Interviewer: The target is a DNA-binding XRE family transcriptional regulator from Paenibacillus, possibly one domain of it.

Target sequence: MDKAQKLIVAKRIKEMRNRKGWTQLELAELLEVDRVSVTNYELGRAVPQWGTFVKLAELFNTTTDYLMGSSDDETKKTPDSMENEREFIGKIELTDEELMNQFEIDGRPLTPKEWKKLIELIRLDRRFED

Starting binder: DDAFNELLYRFSRRMREELGDRYSKREIDLLYDGFIDFISEAFPDGDEIDAAFDEDNPELYEKFMEIMEVFREAVIRAAR

A model of the two together, with the target as the first chain:
Amino acid sequence: MDKAQKLIVAKRIKEMRNRKGWTQLELAELLEVDRVSVTNYELGRAVPQWGTFVKLAELFNTTTDYLMGSSDDETKKTPDSMENEREFIGKIELTDEELMNQFEIDGRPLTPKEWKKLIELIRLDRRFED
Amino acid sequence: DDAFNELLYRFSRRMREELGDRYSKREIDLLYDGFIDFISEAFPDGDEIDAAFDEDNPELYEKFMEIMEVFREAVIRAAR
């Protein structure tokens, strides 16, 4: 990867992390890498391995092409069903207690897969409980 | 061994030791990130950081150490 591409990767990782409000350590924990690895990505000293790019794209809800500098379009080209699922999850910005009371807003109980996904999203937001 | 990474580990540990009774863990993590922001503005190319630590380049190394010390002093002063 040439120098110009490394700088694009570094800038985009930093940008997307800041949009999430995460520290480098919090991102490193989500990626299961050392904090210094994230630091070096954002300084342009190292480039993430492919598997880490895939995790980053998933965590940031973007594409590996965008993160790598291969595209200027950060949006995912998703099927309508995935877009509908994202919209549903994005409407759940409540406290734990309110989440319990609001799980039936759609008029049906959540499936086990929906519960697991919701819990994973809540765990990503728990960085502020300490 | 990567000398820059060792410096980052030492810096992180010193921040925790010096600021841990004044700031929460997360606040110290945010301050670490702020230090990295200073470094990225001063050394926008990671190759410059590598040159400071892979080759004996006292001018780049001194610039890096000066930035780190200025940042550390500013953080300690603000913590009063």
């Amino acid at each position: 990867m040439d120098k110009a591409q490394k700088l694009i990767v570094a800038k985009r990782i930093k940008e997307m992390r800041n949009r999430k409000g995460w520290t480098q350590l919090e991102l490193a924990e989500l990626l299961e890498v050392d904090r210094v690895s994230v630091t070096n990505y954002e300084l342009g000293r190292a480039v993430p391995q492919w598997g880490t790019f895939v995790k980053l794209a998933e965590l940031f809800n973007t594409t590996t092409d965008y993160l790598m500098g291969s595209s200027d379009d950060e949006t995912k080209k998703t099927p309508d069903s995935m877009e509908n699922e994202r919209e549903f999850i994005g409407k759940i910005e409540l406290t734990d207690e309110e989440l319990m009371n609001q799980f039936e807003i759609d008029g049906r109980p959540l499936t086990p897969k929906e519960w697991k996904k919701l819990i994973e999203l809540i765990r990503l937001d728990r960085r502020f409980e300490d | 061994d990567d000398a820059f990474n060792e410096l980052l580990y030492r810096f992180s540990r010193r921040m925790r030791e010096e600021l841990g009774d004044r700031y929460s863990k997360r606040e110290i993590d945010l301050l670490y990130d702020g230090f990295i922001d200073f470094i990225s503005e001063a050394f926008p190319d990671g190759d410059e950081i590598d040159a400071a630590f892979d080759e004996d380049n006292p001018e780049l190394y001194e610039k890096f150490m000066e930035i780190m010390e200025v940042f550390r002093e500013a953080v300690i002063r603000a913590a009063r």

Designer: All structures and binding effects here are model predictions, with nothing measured.

Interviewer: What do the binder substitutions G46->W and D50->Y do?

Designer: They are predicted to weaken binding greatly, so the start remains the working design. Both sit in helix 3. Where glycine only grazes the target, tryptophan lies against its G44 and R45, while tyrosine replaces a salt bridge to R45 with a hydrogen bond and packing. The binder shifts and its I49 loses contact, suggesting the rings are too bulky together.

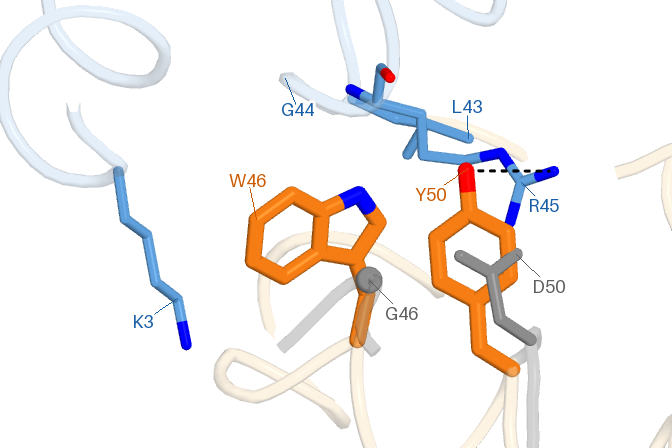
G46->W and D50->Y near target K3, L43, G44 and R45, with old side chains gray, new ones orange and target residues blue. In every panel, a dashed line is a polar contact in that particular model; the text goes by what most predictions agree on, which may be fewer bonds.

Interviewer: What about P44->A, in a loop, with I49->R in helix 3?

Designer: This mutant is far less likely to bind, by the model. Alanine loses proline's faint touch on target L7. Arginine keeps isoleucine's contacts with target L43 and R45 and hydrogen-bonds to the L43 backbone, but brings positive charge beside R45. Repulsion may explain the shifted pose, though removing proline could also loosen the loop.

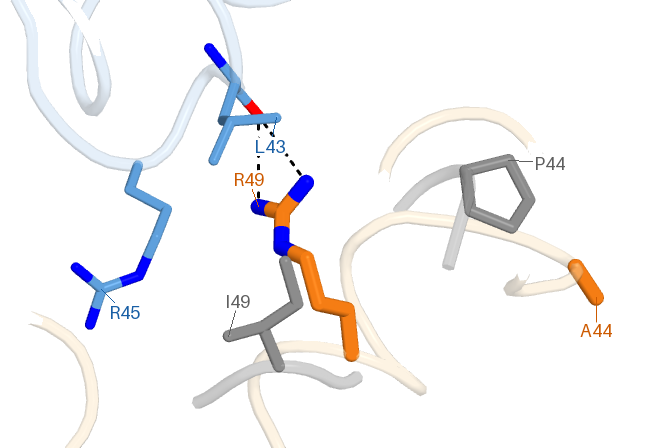
I49->R and P44->A, shown with target L43 and R45.

Interviewer: And F4->Y with D29->L?

Designer: The pair is predicted to be very harmful. In helix 1, F4 rests against target L43 and R45; in helix 2, D29 meets target T23 and L25 and pairs with R35. The mutant cannot be placed reliably, so I can't tell whether the added hydroxyl or the leucine is responsible.

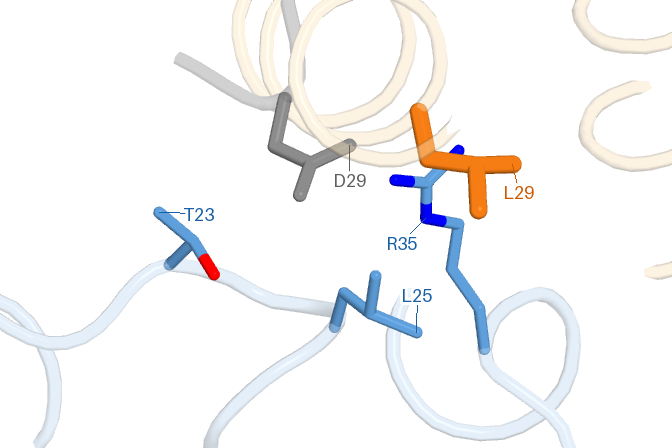
D29->L overlaid on the earlier pose, near target T23, L25 and R35.

Interviewer: How do G46->A and D50->Q fare?

Designer: They are predicted to be harmless, without a gain, so the working design stays. Alanine contacts target R45, and glutamine keeps a hydrogen bond to it in place of the salt bridge. The binder shifts, with its D47 rather than D45 engaging target K3. These smaller side chains seem easier to accommodate than rings.

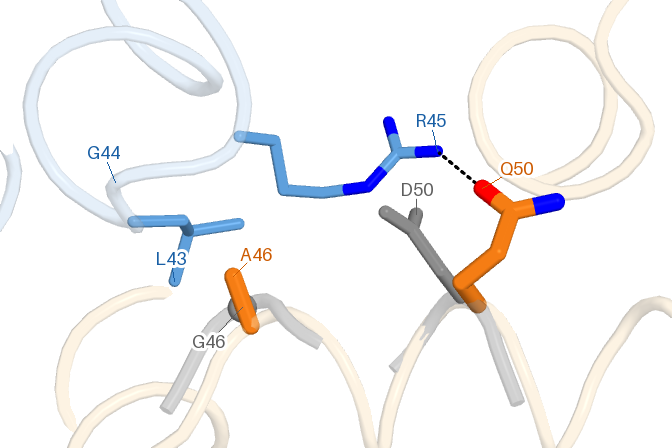
G46->A and D50->Q beside target L43, G44 and R45.

Interviewer: Suppose G46->A comes with L30->M, in helix 2?

Designer: That is predicted to strengthen binding, and both substitutions enter the working design. Alanine nestles against target G44 and R45, and binder D47 gains a salt bridge to target K3, this time with D50 intact. Methionine only brushes target T23, where leucine sits firmly. Alanine plausibly fills a small gap and steadies its helix, but neither change is seen alone.

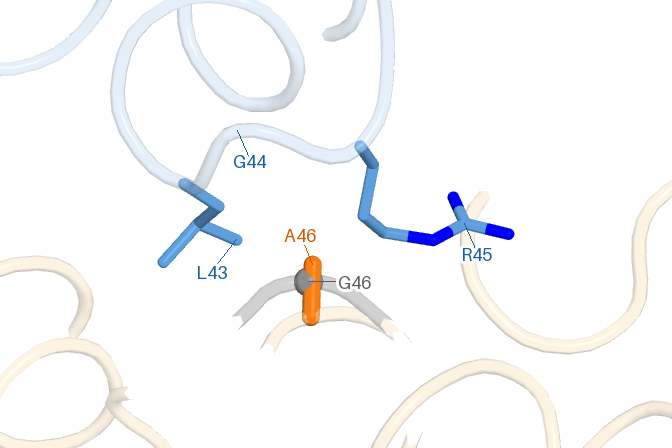
G46->A next to target L43, G44 and R45.

Interviewer: What happens with F4->L and L8->F in helix 1?

Designer: Predicted binding weakens sharply. Position 4 moves from target L43 and R45 to V36 and T39, and position 8 from those two to R35. Binder D2 loses its salt bridge to R45, and N5 its hydrogen bonds to target N40 and R45. Although binder F53 now reaches R45, swapping the shapes apparently displaces the helix.

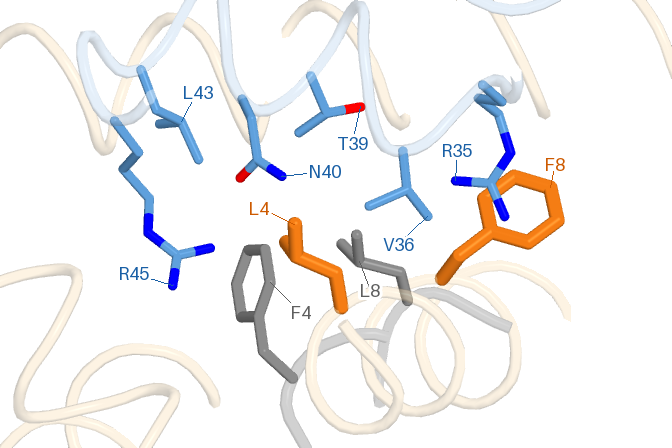
F4->L and L8->F among target R35, V36, T39, N40, L43 and R45.

Interviewer: And D29->T with D50->A?

Designer: By the model, that mutant is much less likely to bind. Threonine still touches target T23 and L25 but cannot form aspartate's salt bridge with R35. Alanine lets go of target R45 altogether. Either loss could matter, as could threonine's poor fit in helices.

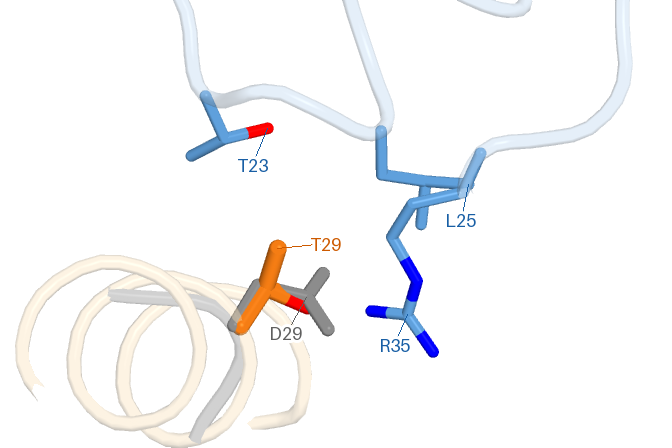
D29->T with target T23, L25 and R35.

Interviewer: What about the aromatic exchanges Y9->W and Y32->F?

Designer: They are predicted to be harmful. In helix 1, Y9 hydrogen-bonds to target D34 and leans on V36, whereas tryptophan finds no lasting contact. In helix 2, phenylalanine stays against target R35 but lacks the hydroxyl that bonds to T39. Binder L8 also leaves V36 and T39, so one or both tyrosines may help set the pose.

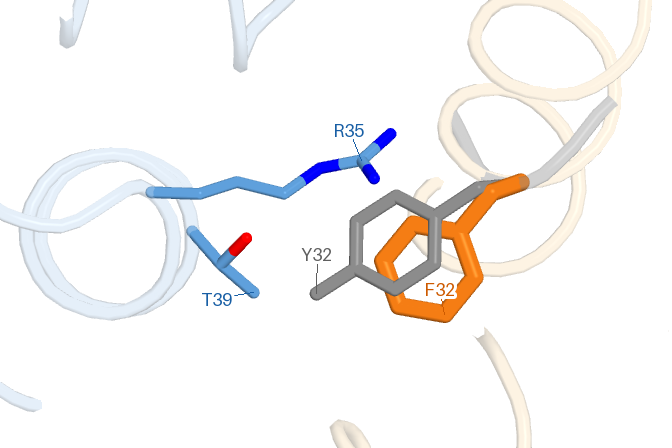
Y32->F near target R35 and T39.

Interviewer: How about Y9->R with D33->Q?

Designer: The model predicts weaker binding. Arginine forms a salt bridge with target D34 and still meets V36. Glutamine, in helix 2, keeps the hydrogen bond to target Q24's backbone but loses the R17 salt bridge and T23 contact. The pose shifts, and new charge pairs, including binder K25 with target E29, apparently don't compensate.

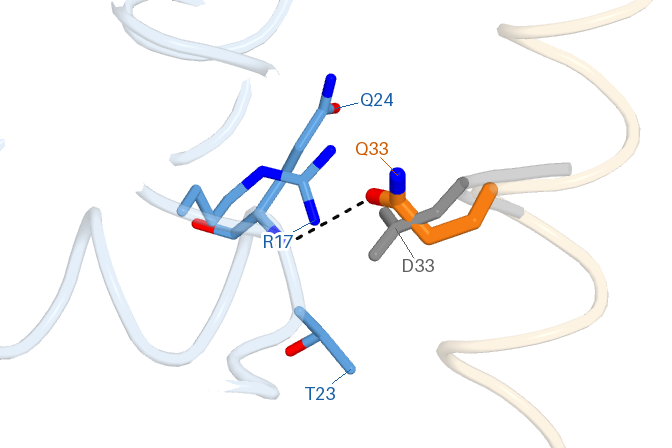
D33->Q beside target R17, T23 and Q24.

Interviewer: And Y9->Q with I36->L?

Designer: These are predicted to weaken binding. Glutamine holds none of tyrosine's contacts. In helix 2, leucine keeps target T39 but loses L43, perhaps because it branches differently from isoleucine. The binder moves, picking up target L99, F103 and L118 while its L8 leaves V36 and T39.

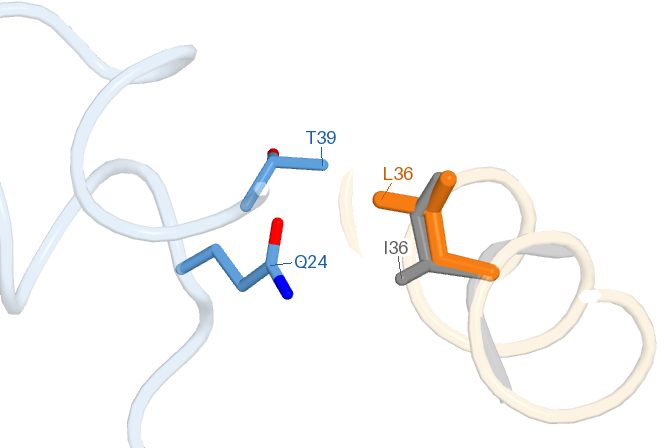
I36->L, shown with target Q24 and T39.

Interviewer: What do Y9->H and Y32->E give?

Designer: A mutant less likely to bind, by the model. Histidine keeps target V36 but not D34. Glutamate gains a salt bridge to target R35 and gives up the T39 hydrogen bond. The pose shifts, with binder L8 losing its contacts and S12 its bond to R35, so an attractive charge pair may come at the expense of fit.

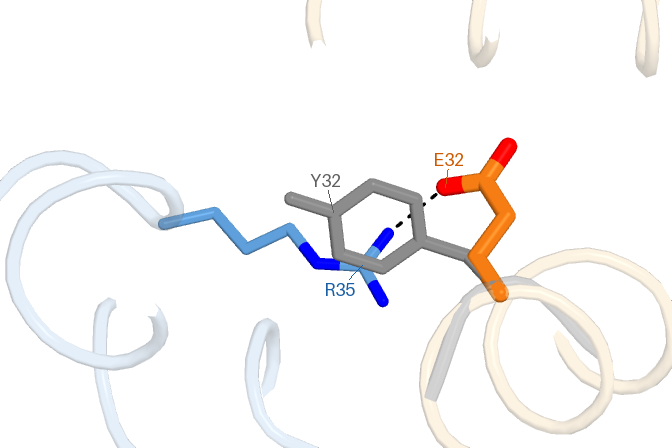
Y32->E next to target R35.

Interviewer: And Y9->Q with D47->T, in helix 3?

Designer: The predicted effect is about neutral, and the working design stands. Glutamine merely grazes target V36, and threonine drops the K3 salt bridge. So neither Y9's bond to target D34 nor that bridge looks essential. This points toward the partner substitutions in the earlier Y9 mutants, especially I36->L, without proving it.

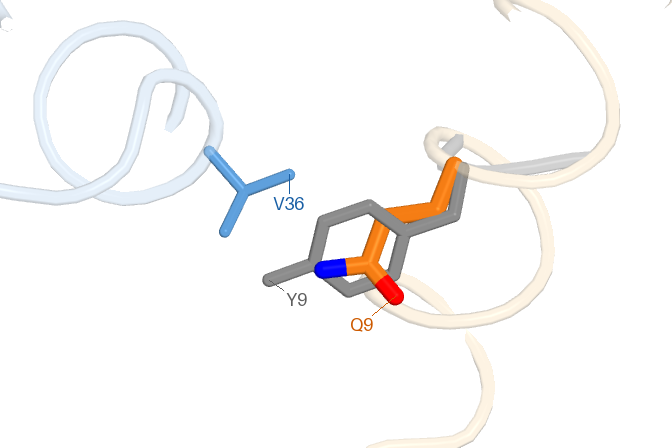
Y9->Q near target V36.

Interviewer: What about R26->N and D33->H in helix 2?

Designer: Predicted binding is far weaker. R26 ordinarily pairs with target E26, bonds to the G21 backbone and touches T23, while D33 holds target R17 and Q24. Removing both charges plausibly frees the helix, but there is no dependable pose in which to check.

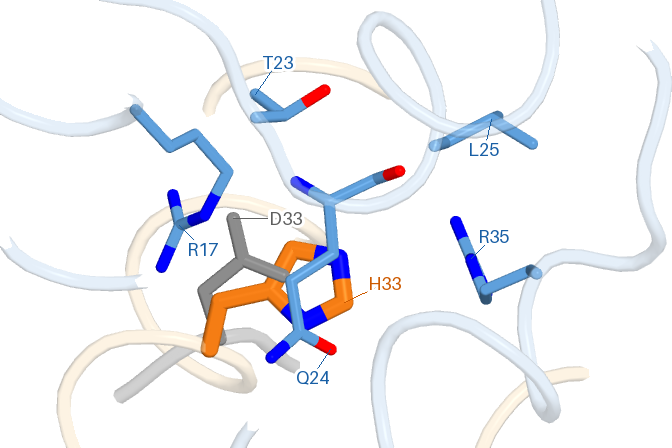
D33->H overlaid on the earlier pose, among target R17, T23, Q24, L25 and R35.

Interviewer: And R16->Y in helix 1, with D54->Y in a loop?

Designer: They are predicted to be strongly harmful. Y16 replaces a like-charge encounter with target R35 by a hydrogen bond, but binder S12 loses its own bond there. Y54 loses aspartate's glancing contact with target R45, and binder A46 leaves G44 and R45. Those knock-on losses may outweigh the relieved repulsion.

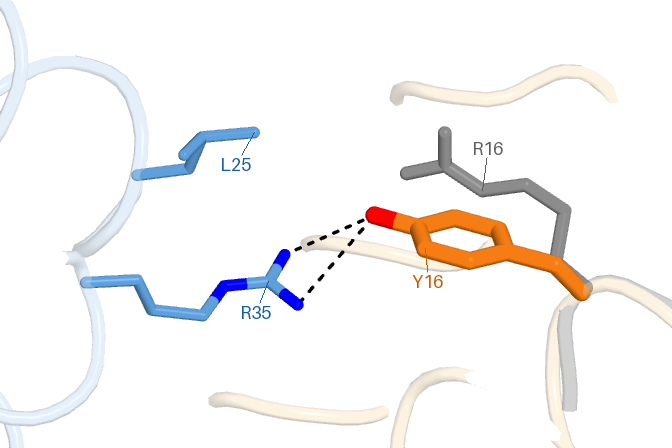
R16->Y with target L25 and R35.

Interviewer: How does D29->A do with F64->L, in helix 4?

Designer: This mutant is more likely to bind, by the model, and becomes the working design. Alanine keeps target T23 and L25 without the R35 salt bridge. The binder resettles, its K25 reaching target L25 and E29, and its R26 lying against target E26. A small, helix-friendly residue may permit that fit. Position 64 has no steady target contact before or after, so contacts can't explain any share it has.

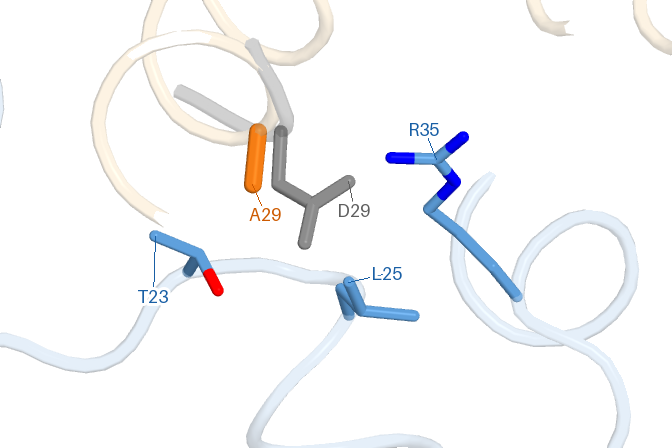
D29->A beside target T23, L25 and R35.

Interviewer: What about L31->K and I36->W?

Designer: They are predicted to weaken binding severely. Both lie in helix 2, L31 against target W115 and I36 against T39 and L43. A charge and a large ring may suit those largely nonpolar contacts poorly, though the mutant's placement is too uncertain to say.

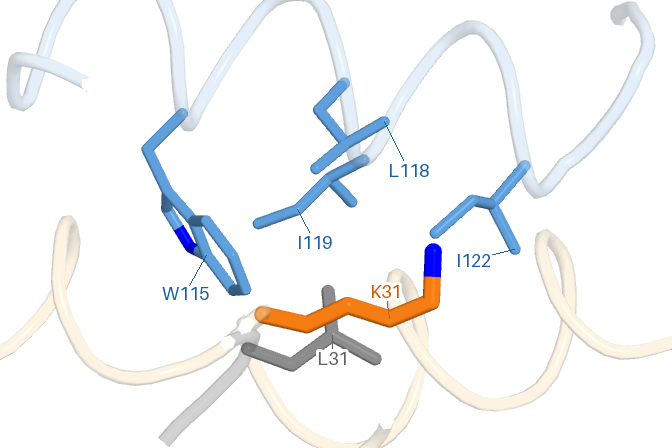
L31->K overlaid on the earlier pose, near target W115, L118, I119 and I122.

Interviewer: And N5->P with D33->F?

Designer: The model makes binding far less likely and offers no trustworthy pose. Proline cannot supply N5's hydrogen bonds to target N40 and R45, and may distort helix 1. Phenylalanine cannot replace D33's polar links to target R17 and Q24. Either could be responsible.

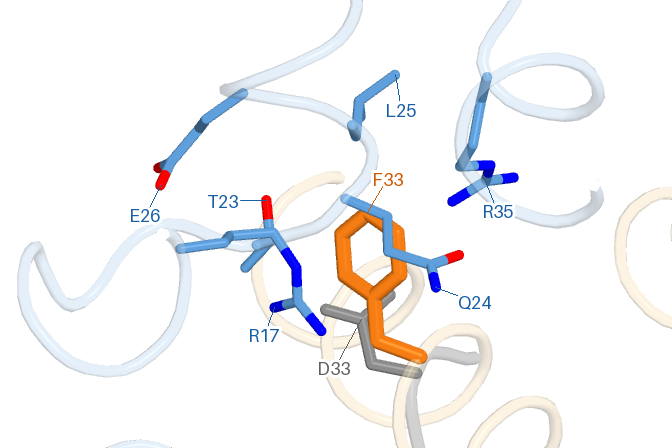
D33->F overlaid on the earlier pose, among target R17, T23, Q24, L25, E26 and R35.

Interviewer: Which design comes out best overall?

Designer: The one carrying D29->A, L30->M, G46->A and F64->L. It is predicted to bind better than the start, with a confidently modelled interface.

Final binder: DDAFNELLYRFSRRMREELGDRYSKREIAMLYDGFIDFISEAFPDADEIDAAFDEDNPELYEKLMEIMEVFREAVIRAAR

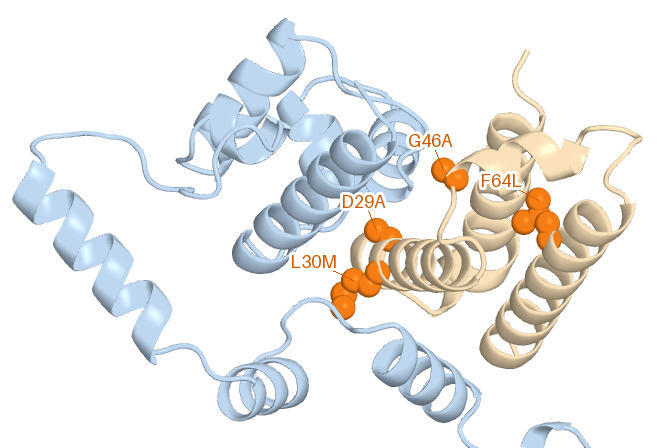
The final complex, with the target pale blue, the binder pale orange and side chains that differ from the start as orange spheres.

Interviewer: So what does this target want from a binder?

Designer: The predictions favor closely fitted nonpolar groups: binder F4, L8 and I36 over target V36, T39 and L43, with L31 against W115 and I49 against R45. Around them they favor complementary charges: binder D33 at target R17, D37 at K14, D2 and D50 at R45, and K25 and R26 at E29 and E26. Binder N5, S12 and Y32 supply hydrogen bonds.

Alanine appears to suit binder positions 29 and 46, while glutamine seems tolerable at 9 and 50. Since the substitutions come in pairs, single-position preferences remain inferences. The predictions argue against large rings at 46 and 50, added positive charge beside target R45, reshaping binder positions 4, 8 and 36, and giving up D33's charge or Y32's hydroxyl.